# Side-chain swaps in an antibody Fv designed against a TehB-like protein

The target was a tellurite resistance methyltransferase TehB-like domain-containing protein from Gammaproteobacteria.

Target sequence: MAEHVESPPAPAQLLEQFLPQLLATVELGEFVDLACGAGQNGLLLAQHGARVCFADRNEEALQRCQTAIERLPTAQQVGIRERVRYWPVDLEVEGENPLAGQSFAAVLVFRYLHRPLIPFLKQTIKPGGLLVYETFTVANRQFGRPNNERFLLQPGELGSWFADWQILHSEELLEQQPVPRAVAQLVARKPG

Starting Fv, numbered sequentially along each chain: VH: QVQLQQPGAELVKPGASVKVSCKASGYTFTSRKMYWVKQRPGQGLEWIGRIYPGDGEANYNQKFKGKATLTVDKSSSTAYMQLSSLTSEDSAVYYCAIGKLLGWNSLAYWGQGTSVTVSS VL: DIVMTQSQKFMSTSVGDRVSVTCKASQNINSLVAWYQQKPGQSPKALIYSASSRHSGVPDRFTGSGSGTDFTLTISNVQSEDLAEYFCQQDYSTSLTFGAGTKLELK

This is the structural model for those sequences.
Amino acid sequence: MAEHVESPPAPAQLLEQFLPQLLATVELGEFVDLACGAGQNGLLLAQHGARVCFADRNEEALQRCQTAIERLPTAQQVGIRERVRYWPVDLEVEGENPLAGQSFAAVLVFRYLHRPLIPFLKQTIKPGGLLVYETFTVANRQFGRPNNERFLLQPGELGSWFADWQILHSEELLEQQPVPRAVAQLVARKPG
Amino acid sequence: QVQLQQPGAELVKPGASVKVSCKASGYTFTSRKMYWVKQRPGQGLEWIGRIYPGDGEANYNQKFKGKATLTVDKSSSTAYMQLSSLTSEDSAVYYCAIGKLLGWNSLAYWGQGTSVTVSS
Amino acid sequence: DIVMTQSQKFMSTSVGDRVSVTCKASQNINSLVAWYQQKPGQSPKALIYSASSRHSGVPDRFTGSGSGTDFTLTISNVQSEDLAEYFCQQDYSTSLTFGAGTKLELK
């Protein structure tokens, strides 16, 4: 990800589309931005009052999240500093639940896929909590990387994993603008 | 291990400029902002400014705007502070400092300081 | 700017004593205070961040406390190597400010 340091990427449009539902969930508990990279998605929610955990194995990425917060006006920055935490974590450790002991009101997953994590995602979300998930499908090969099927969703696969949840949004789409890509999108609420 | 190397001393004349270096090693230079701090003999510590080495953005204590200019050279992992129009009030020890990863604005690692002496 | 006031410039102590260095902020800064130790001829050494968290390698006898406007660095069982100057710093504003320092001296 060759992102300019002083100009973080925009939050995902899917998050902005479902922002009212996410904000209605804030009182349920902490949100997590899994494999957060520069943290633009979690920061959107933190700026709207959510408690957010930024999770990534790369501590330099987590530092970029903190730097983005540091560059906010002091009054806004201080409130957000009290609502965020940074979690250096390897989500791909074999034979273990990397989310053990964690419980989240919402989980955000963007441009990340590790199939063994899916049962643990379902477990870590509180009843009534939300999942927002968007990542590349096999159709994205026509546009470049990623190429490895490990990192690409099969048709219908994302939705199938959460078929027992309340589906608020489920689409597979090709976008040409701003950059060509093929993605699957899911917004789902855990029953109970 | 994190190291910040500064020259030990600079002797300069009133009205001149001086450029103090801070060579960083042991961490990713562009990942952490760098602070500069002034300490006159028998006096406390005074923040001069900070610079984000990734894009070169600098923010200054209002007292030092026009006096100090902060820059970086990413290729050599070196930060610079230039002090202009030097007077005896600028004679001090100048430190560069950084925080630990995720440490906000607390200054975990300090250079050994550069003693700038403005001699008439 | 947020003024950080260390009301005592000097404090006398003996090895084995318990001493408390105080720092008052001119406004509520939550728990966003750091503490530094400086010995003659040396650069400052970080001790405490976020009012009460110790940096790695800092002995347990150094404890920080307080929130809001009033903060304290306590040194229990003072050792001879603890005779130094101590500065507080607010981490609340992007315009950092330091206390004027408290010099701990042997009786």
């Amino acid at each position: 990800m060759a992102e300019h340091v002083e100009s973080p990427p925009a939050p995902a449009q899917l998050l902005e589309q479902f922002l009212p539902q996410l904000l209605a969930t804030v009182e349920l508990g902490e949100f997590v931005d899994l494999a957060c990279g520069a943290g633009q998605n979690g920061l959107l929610l933190a700026q709207h009052g959510a408690r957010v955990c930024f999770a990534d194995r790369n501590e330099e990425a987590l530092q970029r999240c903190q730097t983005a917060i540091e560059r906010l006006p002091t009054a806004q920055q201080v409130g957000i500093r009290e609502r965020v935490r940074y979690w250096p974590v390897d989500l791909e450790v074999e034979g273990e639940n990397p989310l053990a002991g964690q419980s989240f009101a919402a989980v955000l997953v963007f441009r990340y896929l590790h199939r063994p994590l899916i049962p643990f995602l379902k477990q870590t979300i509180k009843p009534g909590g939300l999942l927002v998930y968007e990542t590349f499908t096999v159709a994205n090969r026509q546009f470049g990387r990623p190429n490895n099927e490990r990192f690409l969703l099969q048709p219908g696969e994302l939705g199938s994993w959460f078929a027992d949840w309340q589906i608020l949004h489920s689409e597979e789409l090709l976008e040409q603008q701003p950059v060509p890509r093929a993605v699957a999108q899911l917004v789902a609420r855990k029953p109970g | 291990q994190v190291q910040l190397q500064q020259p030990g001393a600079e002797l300069v004349k009133p009205g001149a400029s001086v450029k103090v270096s801070c060579k960083a090693s042991g961490y990713t230079f562009t990942s952490r902002k760098m602070y500069w701090v002034k300490q006159r003999p028998g006096q406390g510590l005074e923040w001069i400014g900070r610079i984000y080495p990734g894009d070169g953005e600098a923010n200054y204590n209002q007292k030092f705007k026009g006096k100090a200019t902060l820059t970086v050279d990413k290729s050599s992992s070196t930060a610079y502070m230039q002090l202009s129009s030097l007077t005896s009030e600028d004679s001090a020890v100048y430190y560069c400092a950084i925080g630990k990863l995720l440490g906000w604005n607390s200054l975990a690692y300090w250079g050994q300081g550069t003693s700038v002496t403005v001699s008439s | 700017d947020i003024v950080m006031t260390q009301s005592q410039k000097f404090m006398s102590t003996s090895v084995g004593d318990r001493v408390s260095v105080t720092c008052k902020a001119s406004q509520n800064i939550n728990s966003l205070v750091a503490w530094y130790q400086q010995k003659p001829g040396q650069s400052p050494k970080a001790l405490i961040y976020s009012a009460s968290s110790r940096h790695s390698g800092v002995p347990d006898r150094f404890t920080g406390s307080g929130s809001g406007t009033d903060f304290t660095l306590t040194i229990s069982n003072v050792q001879s190597e603890d005779l130094a100057e101590y500065f507080c710093q607010q981490d609340y504003s992007t315009s950092l400010t330091f206390g004027a320092g408290t010099k701990l001296e042997l009786k």

Nothing here was measured; all structures and effects on binding were predicted.

## Trial 1: VL Leu32Asp

VL Leu32, in CDR-L1, rested against target Arg81. After its swap to aspartate, the binder showed a large predicted loss in affinity, and the starting design remained the running best. No reliable pose emerged. Although aspartate can pair with arginine, this position probably needed nonpolar packing more than charge.

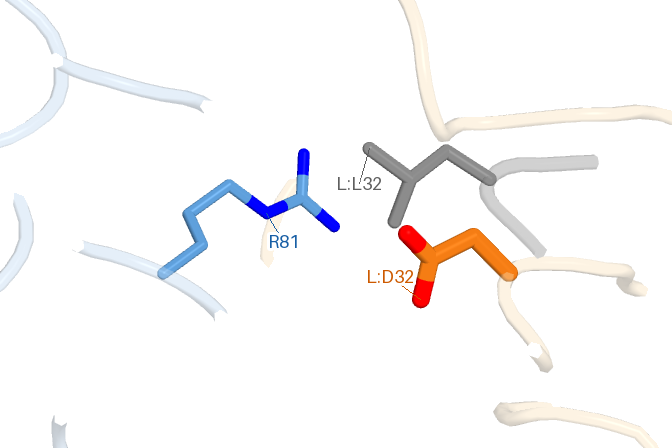
VL Leu32Asp beside target Arg81, with the old side chain gray, the new one orange and the target residue blue. In every panel, a dashed line is a polar contact in that particular model; the discussion ignores those that don't recur across predictions.

## Trial 2: VL Leu32Met

The same leucine beside target Arg81 became methionine. This variant was predicted to perform better and became the running best. VL Met32 reached both target Arg81 and Glu82, while VH Trp104 gained a hydrogen bond to target Gln66. The longer, flexible side chain probably covered more surface while staying nonpolar.

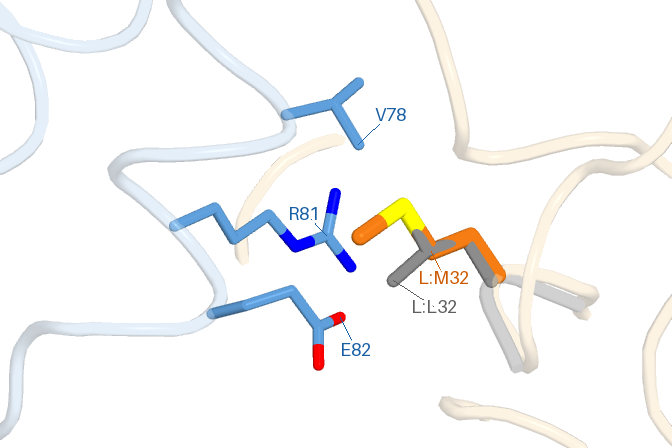
VL Leu32Met with target Val78, Arg81 and Glu82.

## Trial 3: VH Ser31Tyr, Lys33Ala and Gly54Asp

In CDR-H1, VH Ser31 grazed target Glu60 and Gln63, and VH Lys33 formed a salt bridge with target Glu70. VH Gly54, in CDR-H2, had no stable contact. With all three swapped, predicted binding improved, and the set was carried forward.

VH Tyr31 lay against target Glu60 and Arg64 and made a backbone hydrogen bond with target Thr67. VH Asp54 paired with target Arg71. These gains apparently outweighed the salt bridge lost at VH Ala33, although no swap was tested alone.

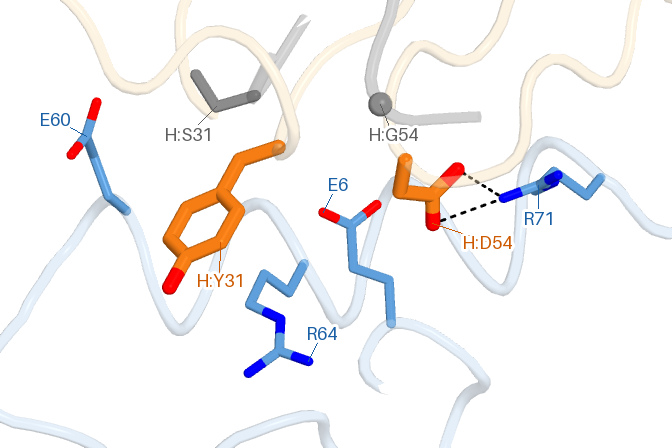
VH Ser31Tyr and Gly54Asp with target Glu60, Arg64 and Arg71.

## Trial 4: VH Gly103Thr and Trp104Ile

Both original CDR-H3 residues made backbone hydrogen bonds with target Gln66, and VH Trp104 covered target Gln66, Ile69, Glu70, Arg81 and Tyr86. When the swaps were applied, computed binding went up, giving a new running best.

VH Ile104 kept that packing except at target Tyr86, while VH Thr103 only brushed target Gln66. Elsewhere, VH Arg32 gained a salt bridge to target Glu60, and VH Tyr35 a hydrogen bond to target Glu70. The pair may have let CDR-H1 settle closer.

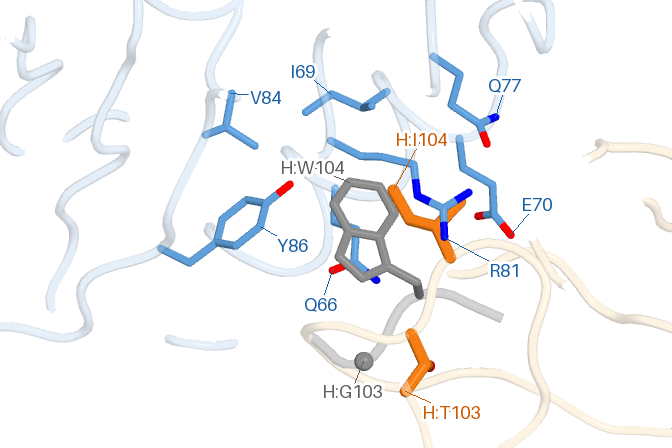
VH Gly103Thr and Trp104Ile with target Gln66, Ile69, Glu70, Arg81 and Tyr86.

## Trial 5: VH Tyr52Trp and VL Tyr92Glu

VH Tyr52 (CDR-H2) contacted target Thr67 and Arg71, and VL Tyr92 (CDR-L3) contacted target Thr74 and Val78. After both swaps, predicted affinity fell sharply, and neither was kept. The complex could not be modelled reliably. Crowding by tryptophan or a charge beside target Val78 could have been responsible.

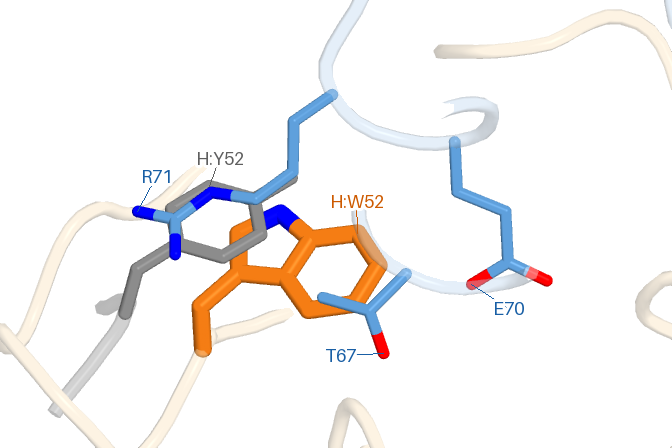
VH Tyr52Trp with target Thr67, Glu70 and Arg71.

## Trial 6: VH Ile104Thr

VH Ile104 sat among target Gln66, Ile69, Glu70 and Arg81. The threonine variant was predicted to perform far worse than the running best and was dropped. Threonine only skimmed target Gln66 and Arg81, suggesting that it was too small and polar for a patch formed by Ile69 and its neighbors' aliphatic stems.

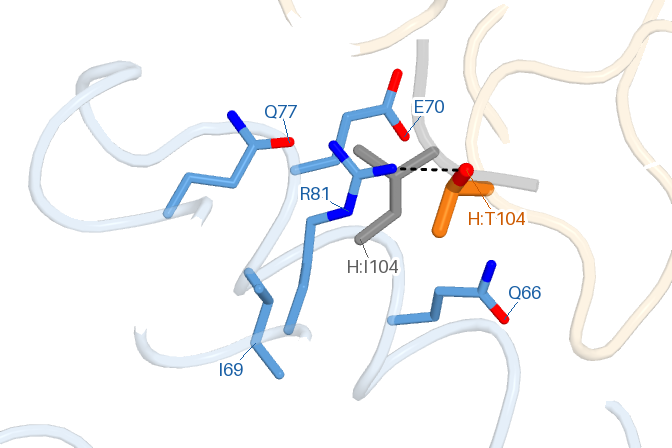
VH Ile104Thr with target Gln66, Ile69, Glu70 and Arg81.

## Trial 7: VH Tyr31Ser, Asp54Ser and Ile104Trp

VH Tyr31 touched target Glu60, Arg64 and Thr67, VH Asp54 paired with target Arg71, and VH Ile104 covered the patch around target Ile69. With these swaps made, modelled binding was compromised, so the running best stood.

Both serines made only glancing contact, and VH Thr28 and Arg32 lost their bonds to target Glu60. Tryptophan regained target Tyr86, which apparently did not compensate.

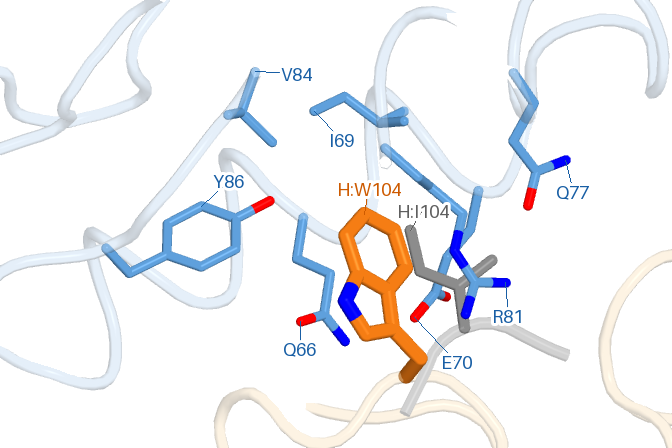
VH Ile104Trp with target Gln66, Ile69, Glu70, Arg81 and Tyr86.

## Trial 8: VH Tyr31Gln

VH Tyr31, lying against target Glu60 and Arg64, became glutamine. Predicted binding went down steeply, and the swap was discarded. Glutamine scarcely reached target Glu60, Gln63 and Thr67, and the bonds from VH Thr28 and Arg32 to target Glu60 disappeared again. The ring probably both supplied packing and steadied its loop.

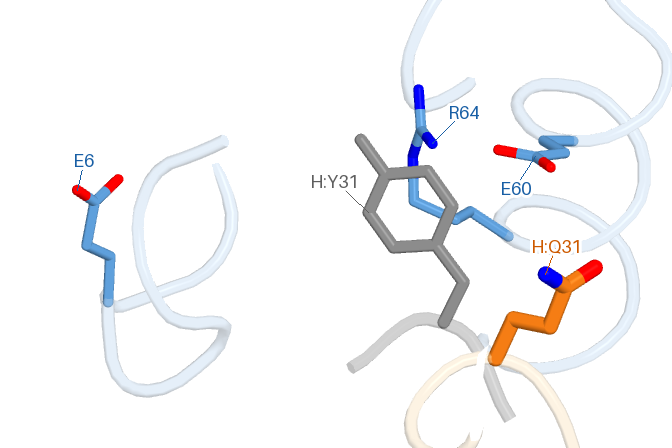
VH Tyr31Gln with target Glu6, Glu60 and Arg64.

## Trial 9: VH Leu101Tyr and Leu102Phe

In CDR-H3, VH Leu101 nestled against target Leu62, Gln66 and Tyr86. VH Leu102 also touched target Tyr86 and made a backbone hydrogen bond with target Gln66. After the swaps, the binder lost predicted affinity, and both leucines were retained.

VH Tyr101 extended to target Glu59 and Pro88, but VH Phe102 hardly engaged, and VH positions 100 and 102 lost their backbone bonds with target Gln66. The larger rings may have displaced the loop.

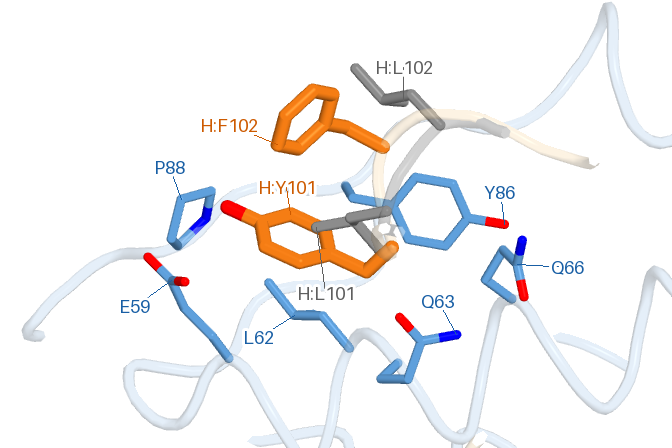
VH Leu101Tyr and Leu102Phe with target Glu59, Leu62, Gln66, Tyr86 and Pro88.

## Trial 10: VH Tyr31Arg

Arginine replaced the VH Tyr31 ring that rested on target Glu60 and Arg64. The variant performed far worse in the prediction and was set aside. No dependable pose was obtained. Arginine could have paired with target Glu60, but loss of the ring and repulsion from target Arg64 plausibly dominated.

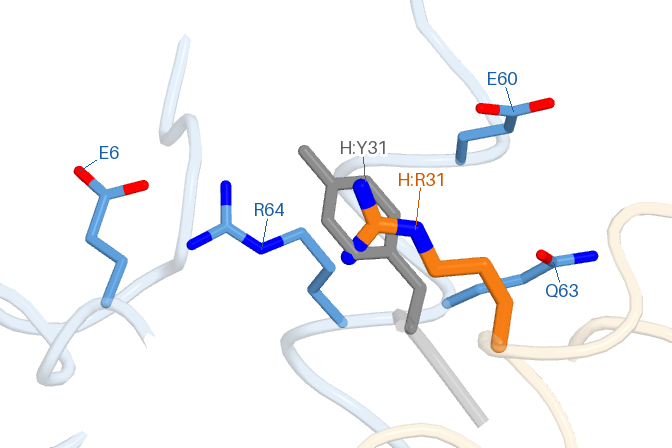
VH Tyr31Arg with target Glu60, Gln63 and Arg64.

## Trial 11: VH Asp55Ala

VH Asp55, in CDR-H2, formed a salt bridge with target Arg71. With alanine there, predicted binding was essentially untouched, and the running best was unchanged. The bridge disappeared, while VH Tyr52 gained a hydrogen bond to the backbone of target Glu70. Nearby VH Asp54 and Glu57 probably made this charge dispensable.

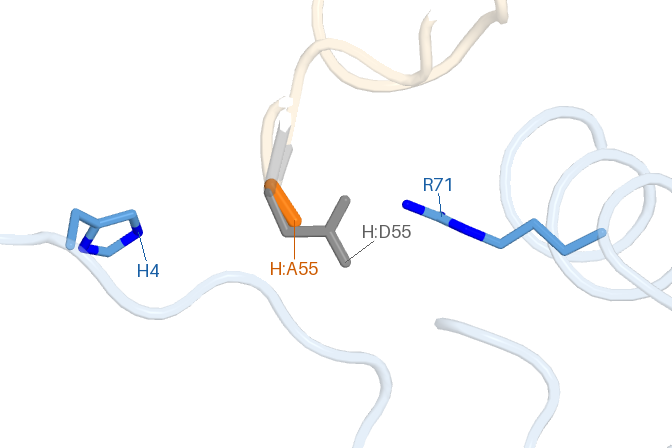
VH Asp55Ala with target His4 and Arg71.

## Trial 12: VH Leu101Asn

VH Leu101 contacted target Leu62, Gln66 and Tyr86 and made a backbone hydrogen bond with target Gln63. When asparagine was introduced, computed binding dropped sharply, so leucine stayed. Asparagine held no lasting contact, and VH Leu102 picked up target Leu62 and Gln63. A polar amide of similar size apparently could not replace the hydrophobic packing.

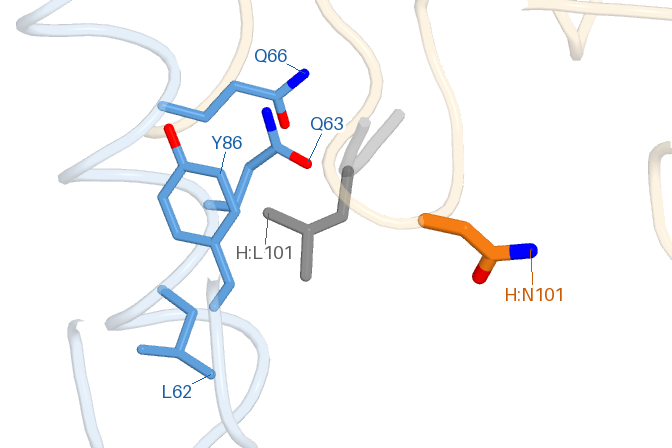
VH Leu101Asn with target Leu62, Gln63, Gln66 and Tyr86.

## Trial 13: VH Asp54Ser, Asp55Glu and Ile104Lys

Both aspartates paired with target Arg71, while VH Ile104 lay among target Gln66, Ile69, Glu70 and Arg81. After these swaps, the binder showed a large predicted loss in affinity, and none was adopted.

VH Ser54 and Glu55 still held target Arg71, by a hydrogen bond and a salt bridge respectively. VH Lys104 exchanged the packing for a hydrogen bond to the backbone of target Arg81. That exchange seemed the likeliest cause, consistent with trial 6, but was not isolated.

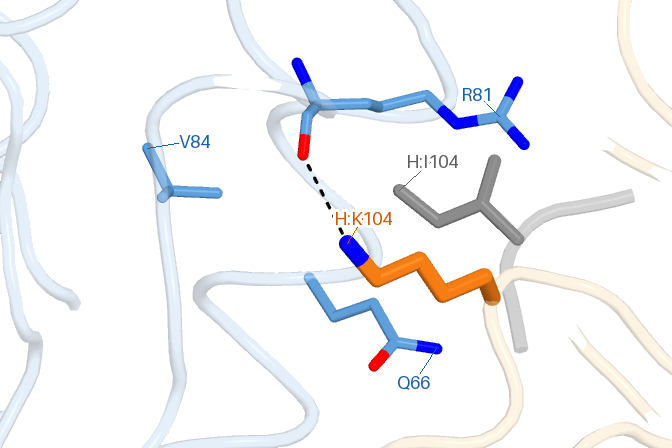
VH Ile104Lys with target Gln66, Arg81 and Val84, the previous binder superimposed on the new pose.

## Trial 14: VH Tyr27Phe

VH Tyr27, in CDR-H1, made marginal contact with target Glu60. The phenylalanine variant was predicted to perform on par with the running best and was not carried forward. The contact remained marginal, suggesting that the hydroxyl contributed little.

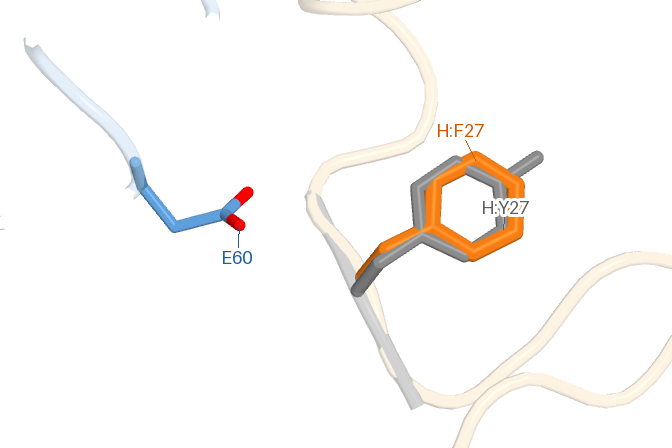
VH Tyr27Phe with target Glu60.

## Trial 15: VH Lys100Thr and Leu102Tyr

Both original CDR-H3 residues made backbone hydrogen bonds with target Gln66, and VH Leu102 leaned on target Tyr86. With the swaps made, predicted binding was weakened, and the pair was dropped.

VH Thr100 preserved its bond, whereas VH Tyr102 lost both bond and packing. VH Arg32 also lost its bridge to target Glu60. As in trial 9, a ring at VH position 102 may have fitted poorly, though neither trial tested it alone.

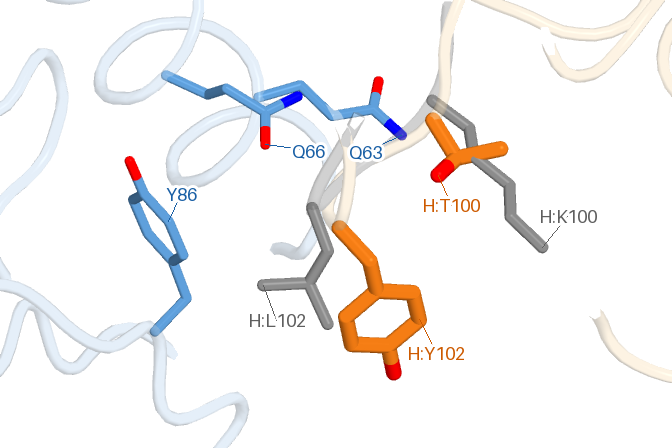
VH Lys100Thr and Leu102Tyr with target Gln63, Gln66 and Tyr86.

## Trial 16: VH Leu101Val and VL Met32Leu

VH Leu101 touched target Leu62, Gln66 and Tyr86, and VL Met32 spanned target Val78, Arg81 and Glu82. When both were swapped, predicted binding went down steeply, leaving the running best in place. No trustworthy pose was available to explain this. Both shorter side chains may have lacked reach, as trial 2 suggested for VL Leu32.

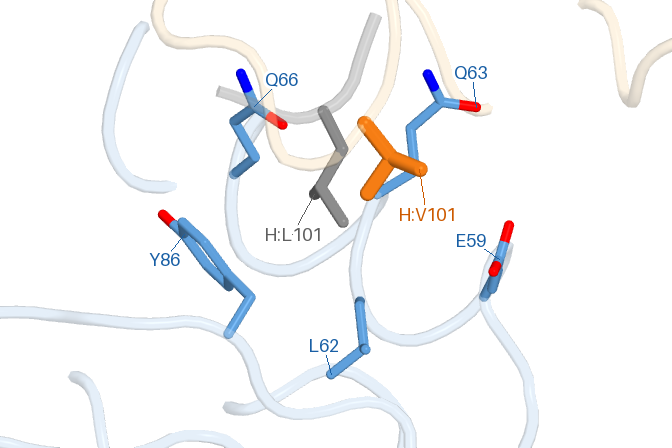
VH Leu101Val with target Leu62, Gln63, Gln66 and Tyr86.

## Final design and favored features

The overall best was the design from trial 4, predicted to bind far better than the start, with a confidently modelled interface. It carried VL Leu32Met and VH Ser31Tyr, Lys33Ala, Gly54Asp, Gly103Thr and Trp104Ile.

Final sequence: VH: QVQLQQPGAELVKPGASVKVSCKASGYTFTYRAMYWVKQRPGQGLEWIGRIYPDDGEANYNQKFKGKATLTVDKSSSTAYMQLSSLTSEDSAVYYCAIGKLLTINSLAYWGQGTSVTVSS VL: DIVMTQSQKFMSTSVGDRVSVTCKASQNINSMVAWYQQKPGQSPKALIYSASSRHSGVPDRFTGSGSGTDFTLTISNVQSEDLAEYFCQQDYSTSLTFGAGTKLELK

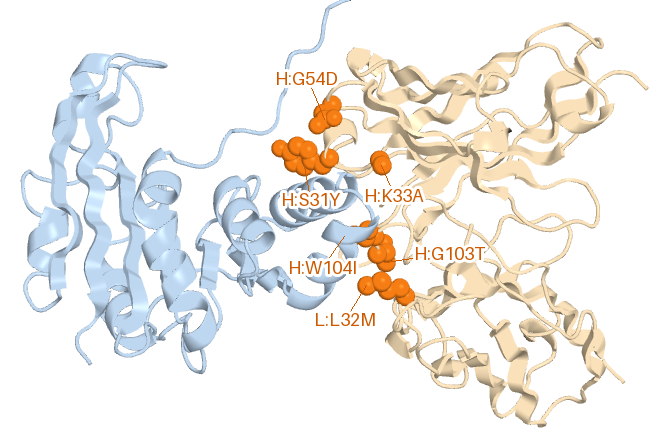
The final complex, with the target pale blue, the binder pale orange and side chains that differ from the start as orange spheres.

The predictions favored well-fitted packing at four positions: tyrosine at VH 31 against target Glu60 and Arg64; leucine at VH 101 against target Leu62 and Tyr86; a sizeable hydrophobic residue such as isoleucine at VH 104 beside target Ile69; and methionine at VL 32 across target Val78, Arg81 and Glu82.

The favored design also had CDR-H3 backbone hydrogen bonds with target Gln66, a salt bridge from VL Asp91 to target Arg81, and an acidic CDR-H2 around target Arg71, within which VH Asp55 was dispensable.

The predictions disfavored the polar or charged replacements tried at the four packing positions, even beside an opposite charge on the target. Less certainly, because the swaps came in pairs, they also argued against rings at VH 101 and 102, valine at VH 101, and replacing VH Tyr52 and VL Tyr92 with tryptophan and glutamate.